# Minibinder substitutions against a Micrococcales tyrosine phosphatase domain protein

The target is a tyrosine specific protein phosphatases domain-containing protein from Micrococcales.

Target sequence: MTDTALYAPSWVDKSLLPTELVTMIAPGLYQGGTADDAWLGAATTRRDRDDTSDFDAVVTLFAWALPCSWGVEELRYGFPDAHPDLADMTRVVAAARWAHERWSAGDRVLIRCQAGLNRSGLVTVLVLMLSGRTAHDAIRLVREHRSAYALFNPDFVDWLVDRAPAALASDVVPG

Starting binder sequence: MIIEGESGREFQVQRDLSNDRLLLASKDPAGEERRPLVPESAGASEPVHSADVDGVTIVLPDDDFELTEEELEEIRAALRR

In silico complex, binder last:
């Protein structure tokens, strides 16, 4: 993968946007958005929670997301879709490890943010890297399945390529 | 994980990394759910109704929410897994 393939197109093409709220990235691993006004249009239905009953575990990266279905394990860490310095990346990595452990155990795991593009892409790539993929391969896989526009935040891409390998190695705890 | 309480109510513990606390949600037998809405935007200006379970703060659904001794022990056991 060349360096130009690392970054999403600089222009917006509606065909590059995902058409589904949730997409399977690998068997048992899903990336998605949150069912809010942006995905549902004008608020046509009021809900107390999002329907996540198809999943065993969910990582929620958008603080205002409705809670998951009852019985679903949920970990929440809302952070801005901006430069990584505005988040606690140790907690982002912790969320990825939490998801990876459950996915490795056979759970169906959803990683979601608001739009299902940048924050969820960041954590999904980290999960794939924990399973042995390089940042390049993981980013390609996310874009191949979710959207060519996924991870259009270049600061997240830079962090994944430059910083994530060390962050994942330094957080390993002997079992 | 669903933790079974007394009188047919159920609990779930949600992990929210923003404030280093756990959040307890409950569901009564009629299906009514209660949970604290304390996202990172709620600030830290006021204490919340909480319980201490083995040194971990668990935020309870509201000020009049109570856990029995058996329910506390079930939560404690679930957190140790």
């Amino acid at each position: 993968m060349t360096d130009t393939a690392l970054y999403a197109p600089s222009w917006v093409d509606k065909s590059l946007l995902p058409t589904e709220l949730v997409t399977m990235i690998a068997p048992g691993l899903y990336q998605g958005g949150t069912a809010d006004d942006a995905w549902l249009g004008a608020a046509t239905t009021r809900r107390d929670r999002d329907d996540t009953s198809d999943f065993d575990a969910v990582v929620t990266l958008f603080a205002w997301a409705l809670p998951c279905s009852w019985g679903v394990e949920e970990l929440r860490y809302g952070f801005p879709d901006a430069h990584p310095d505005l988040a606690d990346m140790t907690r982002v990595v912790a969320a990825a490890r939490w998801a990876h452990e459950r996915w490795s155990a056979g759970d169906r795991v959803l990683i979601r943010c608001q739009a299902g593009l940048n924050r969820s892409g960041l954590v999904t790539v980290l999960v794939l890297m924990l399973s042995g993929r390089t940042a390049h391969d993981a980013i390609r896989l996310v874009r191949e399945h979710r959207s060519a526009y996924a991870l259009f935040n270049p600061d997240f891409v830079d962090w994944l390529v430059d910083r994530a390998p060390a962050a994942l190695a330094s957080d390993v705890v002997p079992g | 994980m669903i933790i079974e309480g007394e009188s047919g109510r159920e609990f779930q513990v949600q992990r929210d990394l923003s404030n280093d606390r756990l959040l307890l949600a409950s569901k009564d037998p009629a299906g009514e759910e209660r949970r604290p809405l304390v996202p990172e935007s709620a600030g830290a200006s006021e204490p919340v109704h909480s319980a201490d379970v083995d040194g971990v703060t668990i935020v309870l659904p509201d000020d009049d929410f109570e856990l029995t001794e058996e329910e506390l022990e079930e939560i404690r056991a679930a957190l140790r897994r």

All structures and effects described here come from computational prediction, and none has been confirmed by experiment.

## F11W and K27T

Binder F11, on strand 2, only grazes target W70, while binder K27, on strand 3, rests against it. Together the substitutions are predicted to destabilize the complex greatly, so the starting design remains the baseline, the design from which mutants are made and against which they are judged. The mutant has no reliable bound pose. Threonine may be too short to cover W70, or the new tryptophan may fit poorly, but the effects cannot be separated.

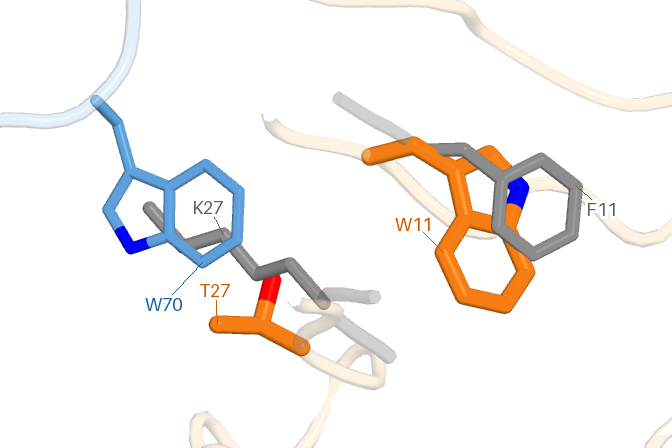
F11W and K27T beside target W70, with old side chains in gray, new ones in orange and the target in blue. Each close-up shows one of several predicted models, with close polar atoms joined by dashes; the description keeps to bonds found in a majority of the models.

## E40I

The binder's loop residue E40 lightly brushes target A63. Predicted binding is essentially unchanged with isoleucine, and the baseline stays. The new side chain is just as marginal a neighbor of A63, so it probably buries little hydrophobic surface.

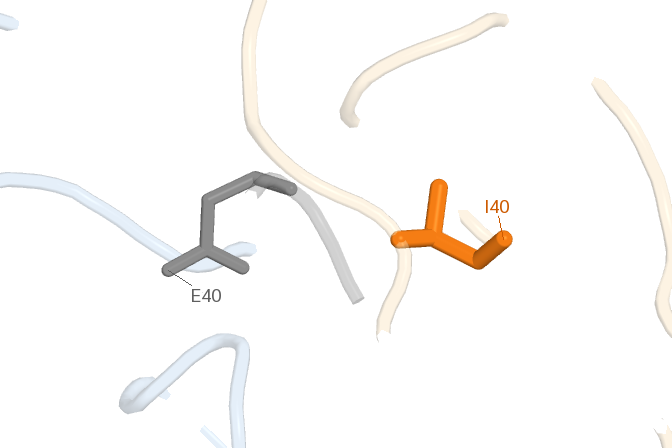
E40I, with the old binder laid onto the new pose and no target residue close enough to draw.

## L17A

From a binder loop, L17 nestles against target L75, Y77 and R91, and its backbone hydrogen-bonds to R91 and the R76 backbone. The alanine mutant is expected to be a weaker binder and is dropped. Its placement is uncertain, but a methyl group probably cannot fill the space that leucine occupies.

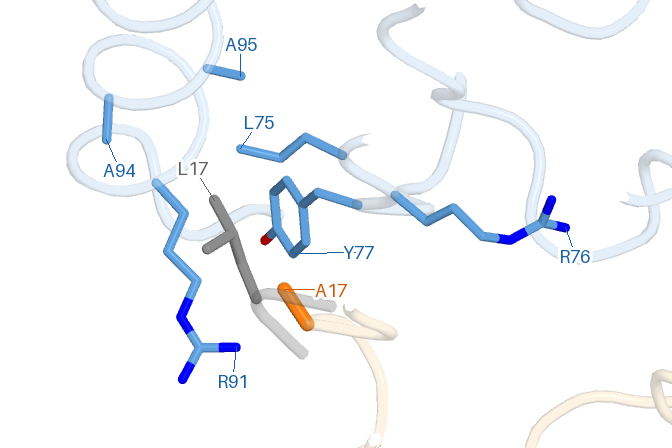
L17A among target L75, R76, Y77, R91, A94 and A95.

## Q12L and L17E

Binder Q12 lies against target W70 and G71 and hydrogen-bonds to the backbone of G71 and V72, while binder L17 covers target L75, Y77 and R91. Predicted binding is sharply reduced, and neither substitution is kept. No dependable pose emerges. Leucine cannot make glutamine's side-chain hydrogen bonds, and glutamate brings charge to a largely nonpolar patch, so either could be responsible.

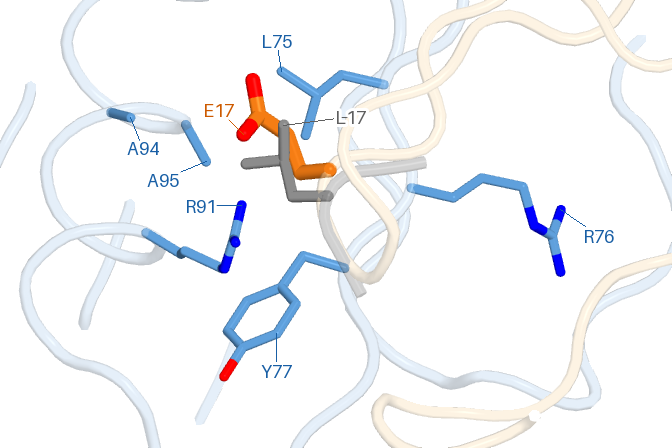
The L17E substitution of this pair, with target L75, R76, Y77 and R91.

## E33Q

On binder strand 4, E33 forms a salt bridge with target R49 and leans on W70. Glutamine leaves predicted binding about the same and is not adopted. It keeps the W70 contact but loses the salt bridge, which suggests that this charge pair contributes little.

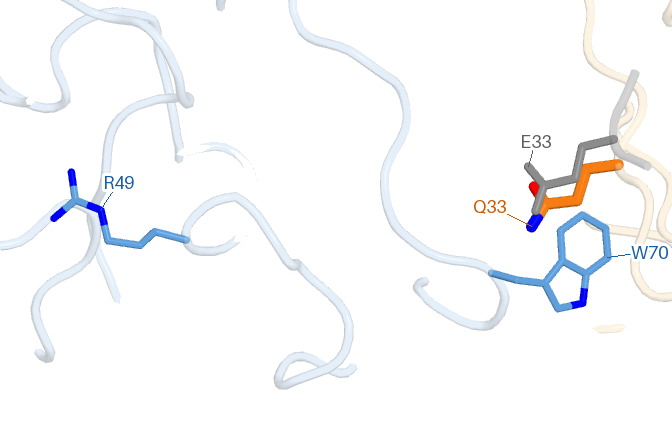
E33Q next to target R49 and W70.

## R15I

Binder R15, on strand 2, touches target L75 and pairs backbone to backbone with R76. Isoleucine is predicted to stabilize the complex, and this mutant becomes the baseline. I15 retains both interactions, reaches target W98 and adds a backbone hydrogen bond with E74. A β-branched, nonpolar residue likely favors the extended shape needed for strand pairing while matching the hydrophobic L75 and W98.

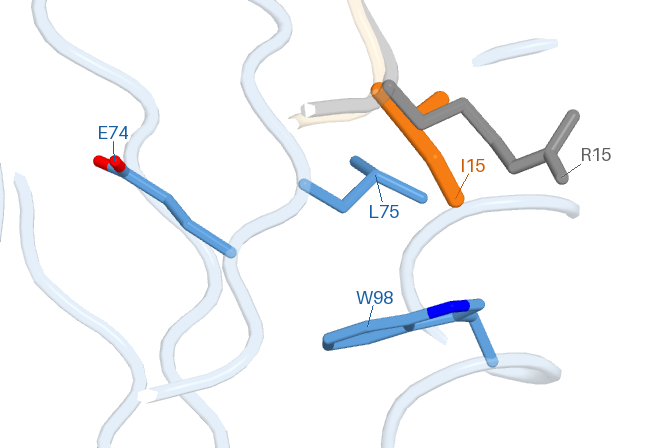
R15I with target E74, L75 and W98.

## R35L and E40Y

In the baseline, binder loop residues R35 and E40 contact target P67 and W64, respectively. The double mutant is expected to be a stronger binder, and both substitutions carry forward. L35 sits against target D48, R49 and P67, whereas Y40 only skims A63 and R76, and binder E10 loses its hydrogen bond to target W70. Broader packing and removal of a positive charge near R49 may explain the gain, though neither substitution is tested alone.

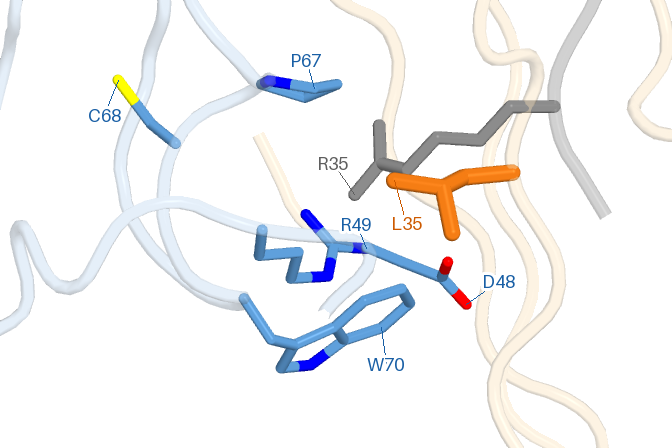
R35L beside target D48, R49, P67, C68 and W70.

## E10V

Binder E10, on strand 2, now simply rests on target W70. With valine, predicted binding is reduced, so glutamate stays. V10 still touches W70, while binder E32 gains a salt bridge with target R47 and binder L37 meets target R46. These contacts do not explain the loss.

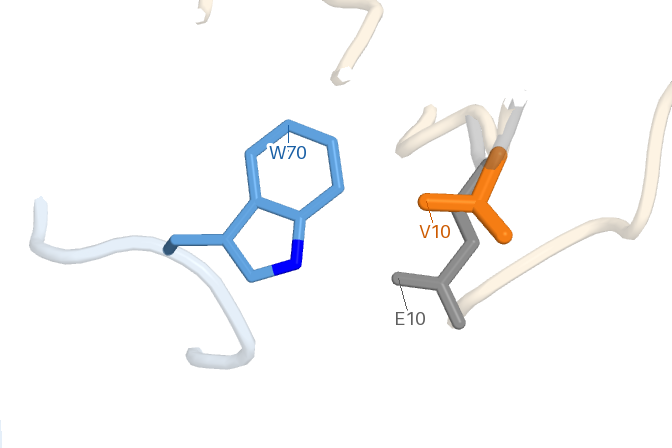
E10V next to target W70.

## A25V and L35E

Binder A25, on strand 3, is at the fringe of target R49 and W70, and binder L35 lies against target D48, R49 and P67. The pair is predicted to destabilize the complex severely and is discarded. V25 reaches W70 and binder S41 meets target W64, but E35 keeps only faint contact with D48 and P67. Lost leucine packing and repulsion from D48 are plausible causes, although valine may share the blame.

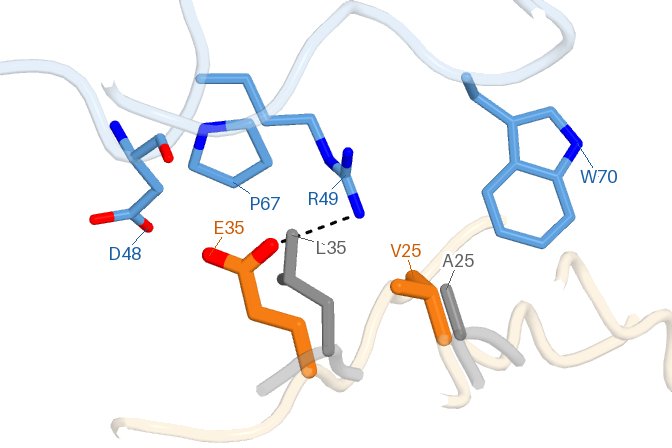
A25V and L35E with target D48, R49, P67 and W70.

## V38W

V38, in a binder loop, makes only glancing contact with target L40. Tryptophan brings no appreciable change in predicted binding, and valine is retained. W38 settles against target P67 and R76 while binder L35 loses its hold on P67, so one contact may merely replace another.

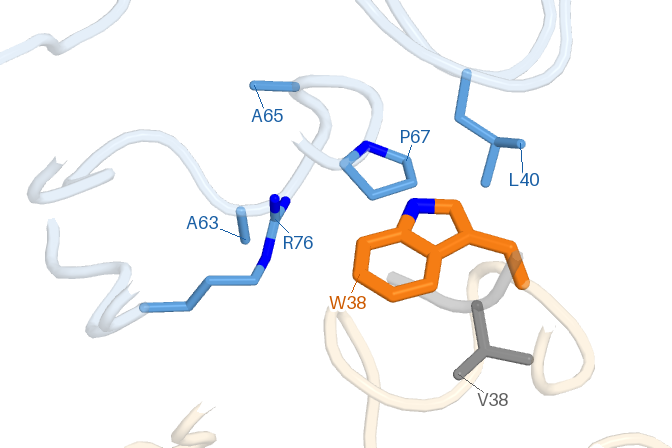
V38W among target L40, A63, A65, P67 and R76.

## Q14F

On binder strand 2, Q14 lies alongside target E74 and hydrogen-bonds to it. A weaker binder is expected with phenylalanine, so the baseline stands. The ring contacts target P67 and E74 but offers no hydrogen bond, probably making it a poor partner for the carboxylate.

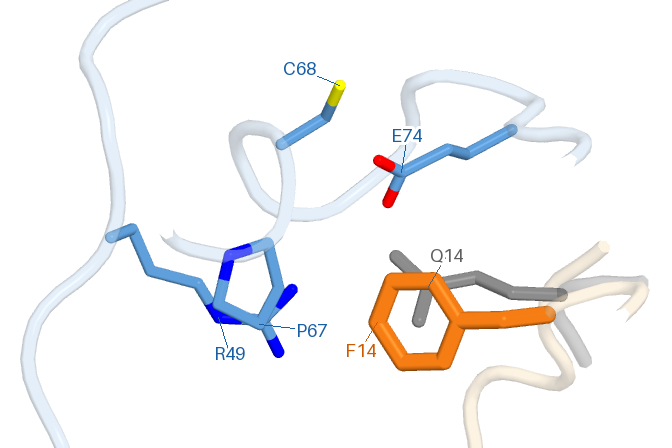
Q14F near target R49, P67, C68 and E74.

## P36M

The binder's loop residue P36 has no persistent target contact in the baseline. Methionine strongly reduces predicted binding and is rejected. The mutant cannot be placed with confidence. Proline restricts the backbone, so it may hold neighboring binder L35 in position.

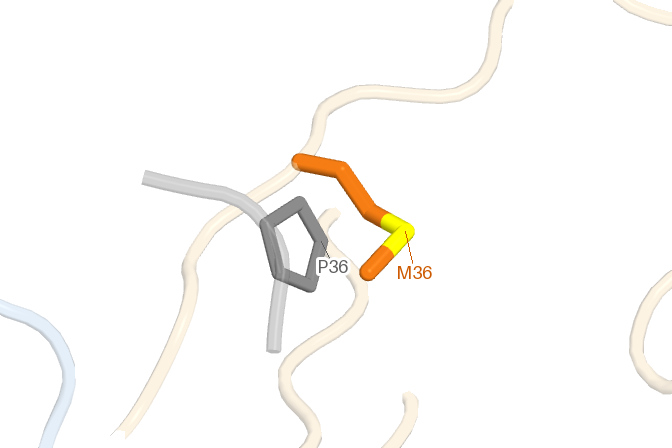
P36M, with no target residue close enough to draw.

## P36I

Isoleucine replaces the same binder proline, which lacks a steady target partner. This substitution is predicted to destabilize the complex greatly, and P36 stays. Again there is no trustworthy pose. Similar losses with flexible and branched side chains suggest that the loop depends on proline's geometry.

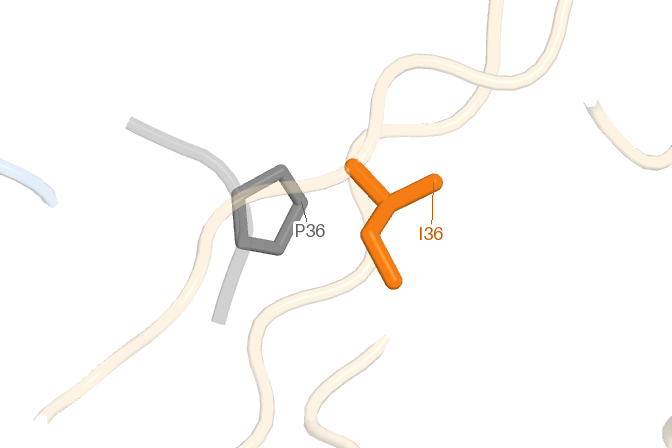
P36I, with no target residue within drawing range.

## G5A

Binder G5, on strand 1, makes no consistent contact with the target. Predicted binding is improved with alanine, which joins the baseline. A5 has no steady contact either, but binder M1 gains a backbone hydrogen bond to target E73, and binder Q12 settles against target G71. Binder Q14 trades a hydrogen bond to target E74 for one to the V72 backbone. Alanine may stiffen the strand and so adjust the fit indirectly.

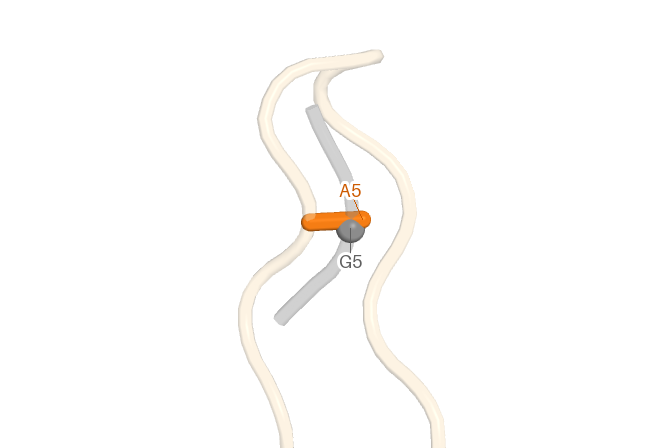
G5A, with no target residue near enough to show.

## L17K

Binder L17 still occupies the patch formed by target L75, Y77 and R91. The lysine mutant is expected to be a much weaker binder and is set aside. K17 keeps the same partners and backbone hydrogen bonds. Elsewhere some contacts form, but binder M1 and Q12 lose theirs with target E73 and G71, respectively. A positive charge on a nonpolar patch beside R91 is probably costly.

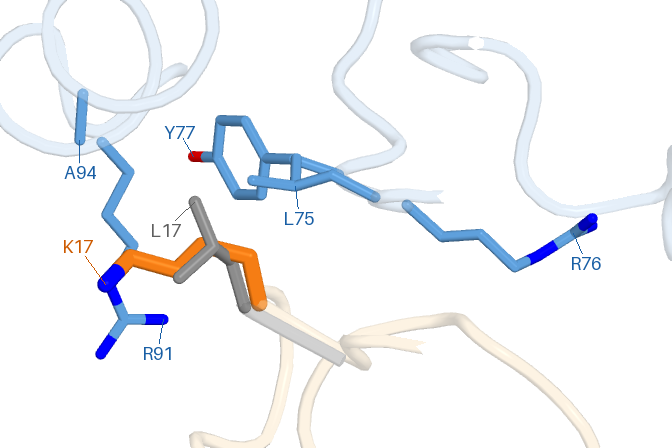
L17K with target L75, R76, Y77, R91 and A94.

## L17E

Glutamate, this time as a single substitution, replaces the binder leucine that covers target L75, Y77 and R91. Predicted binding is greatly reduced, and leucine remains. E17 preserves the backbone hydrogen bonds and even forms a salt bridge with R91, but loses L75. Other contacts shift too, including the same losses at binder M1 and Q12 seen with lysine. Alanine, lysine and glutamate together suggest that this site needs nonpolar bulk.

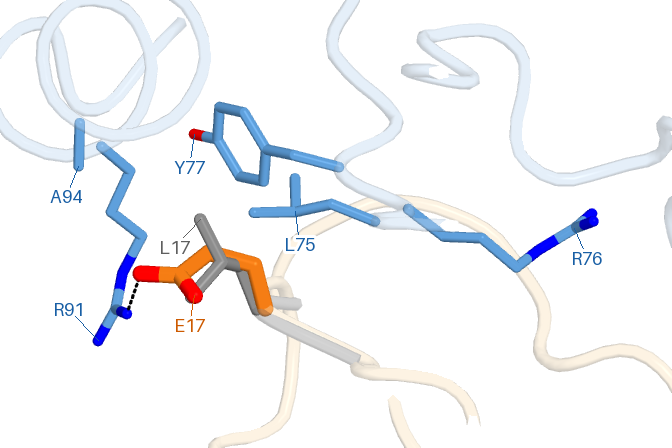
L17E with target L75, R76, Y77, R91 and A94.

## Q14K and S26M

Binder Q14 now hydrogen-bonds to the backbone of target V72 and E74 and lies against E73 and E74, while binder S26 just brushes target W70. The substitutions are predicted to destabilize the complex and are not kept. K14 retains only the V72 bond and E74 packing, and M26 stays peripheral to W70. Binder E33 loses its salt bridge to target R49, and binder L35 slips off target D48 and P67. Glutamine's amide may suit this strand edge better, but an effect of methionine cannot be excluded.

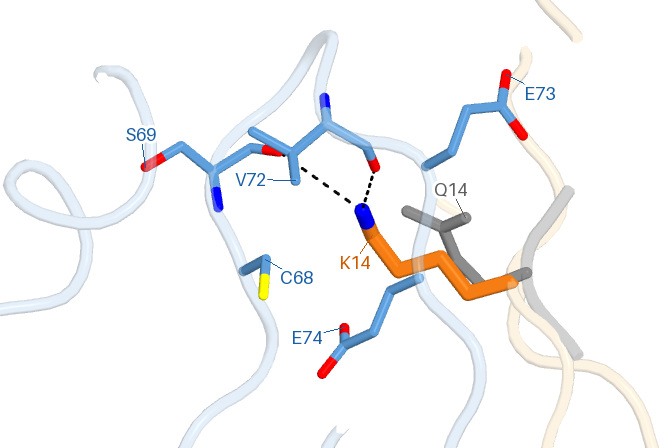
Q14K near target C68, S69, V72, E73 and E74.

## G5A, R15I, R35L and E40Y combined

The best design overall carries these four substitutions. It is expected to be a much stronger binder than the starting design, and its interface is predicted with confidence.

Final binder sequence: MIIEAESGREFQVQIDLSNDRLLLASKDPAGEERLPLVPYSAGASEPVHSADVDGVTIVLPDDDFELTEEELEEIRAALRR

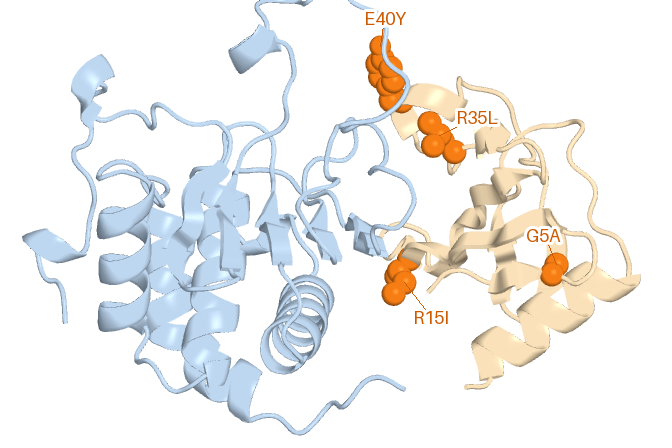
The whole final complex, with the target pale blue, the binder pale orange and the side chains changed by G5A, R15I, R35L and E40Y as orange spheres.

The predictions favor a binder that pairs its backbone with the target strand at E74 and R76 and covers the adjacent hydrophobic surface. Isoleucine suits binder position 15, against target L75 and W98, and leucine suits position 17, against target L75, Y77 and R91. Glutamines at binder positions 12 and 14 supply hydrogen bonds to the target backbone, while binder I2, E10, Q12, A25, K27 and E33 surround target W70.

Binder L35 and Y40 are favored as a pair, and in the final model leucine meets target D48, R49 and P67 while tyrosine meets W64 and L66. Binder A5 and P36 are also preferred, probably for their effect on backbone shape.

On the binder, the predictions argue against a small or charged residue at 17, phenylalanine at 14, valine at 10, replacing P36 and, less certainly, an acidic residue at 35. Extra bulk at 38 brings no predicted gain, and a new salt bridge at 17 does not make up for the loss of leucine.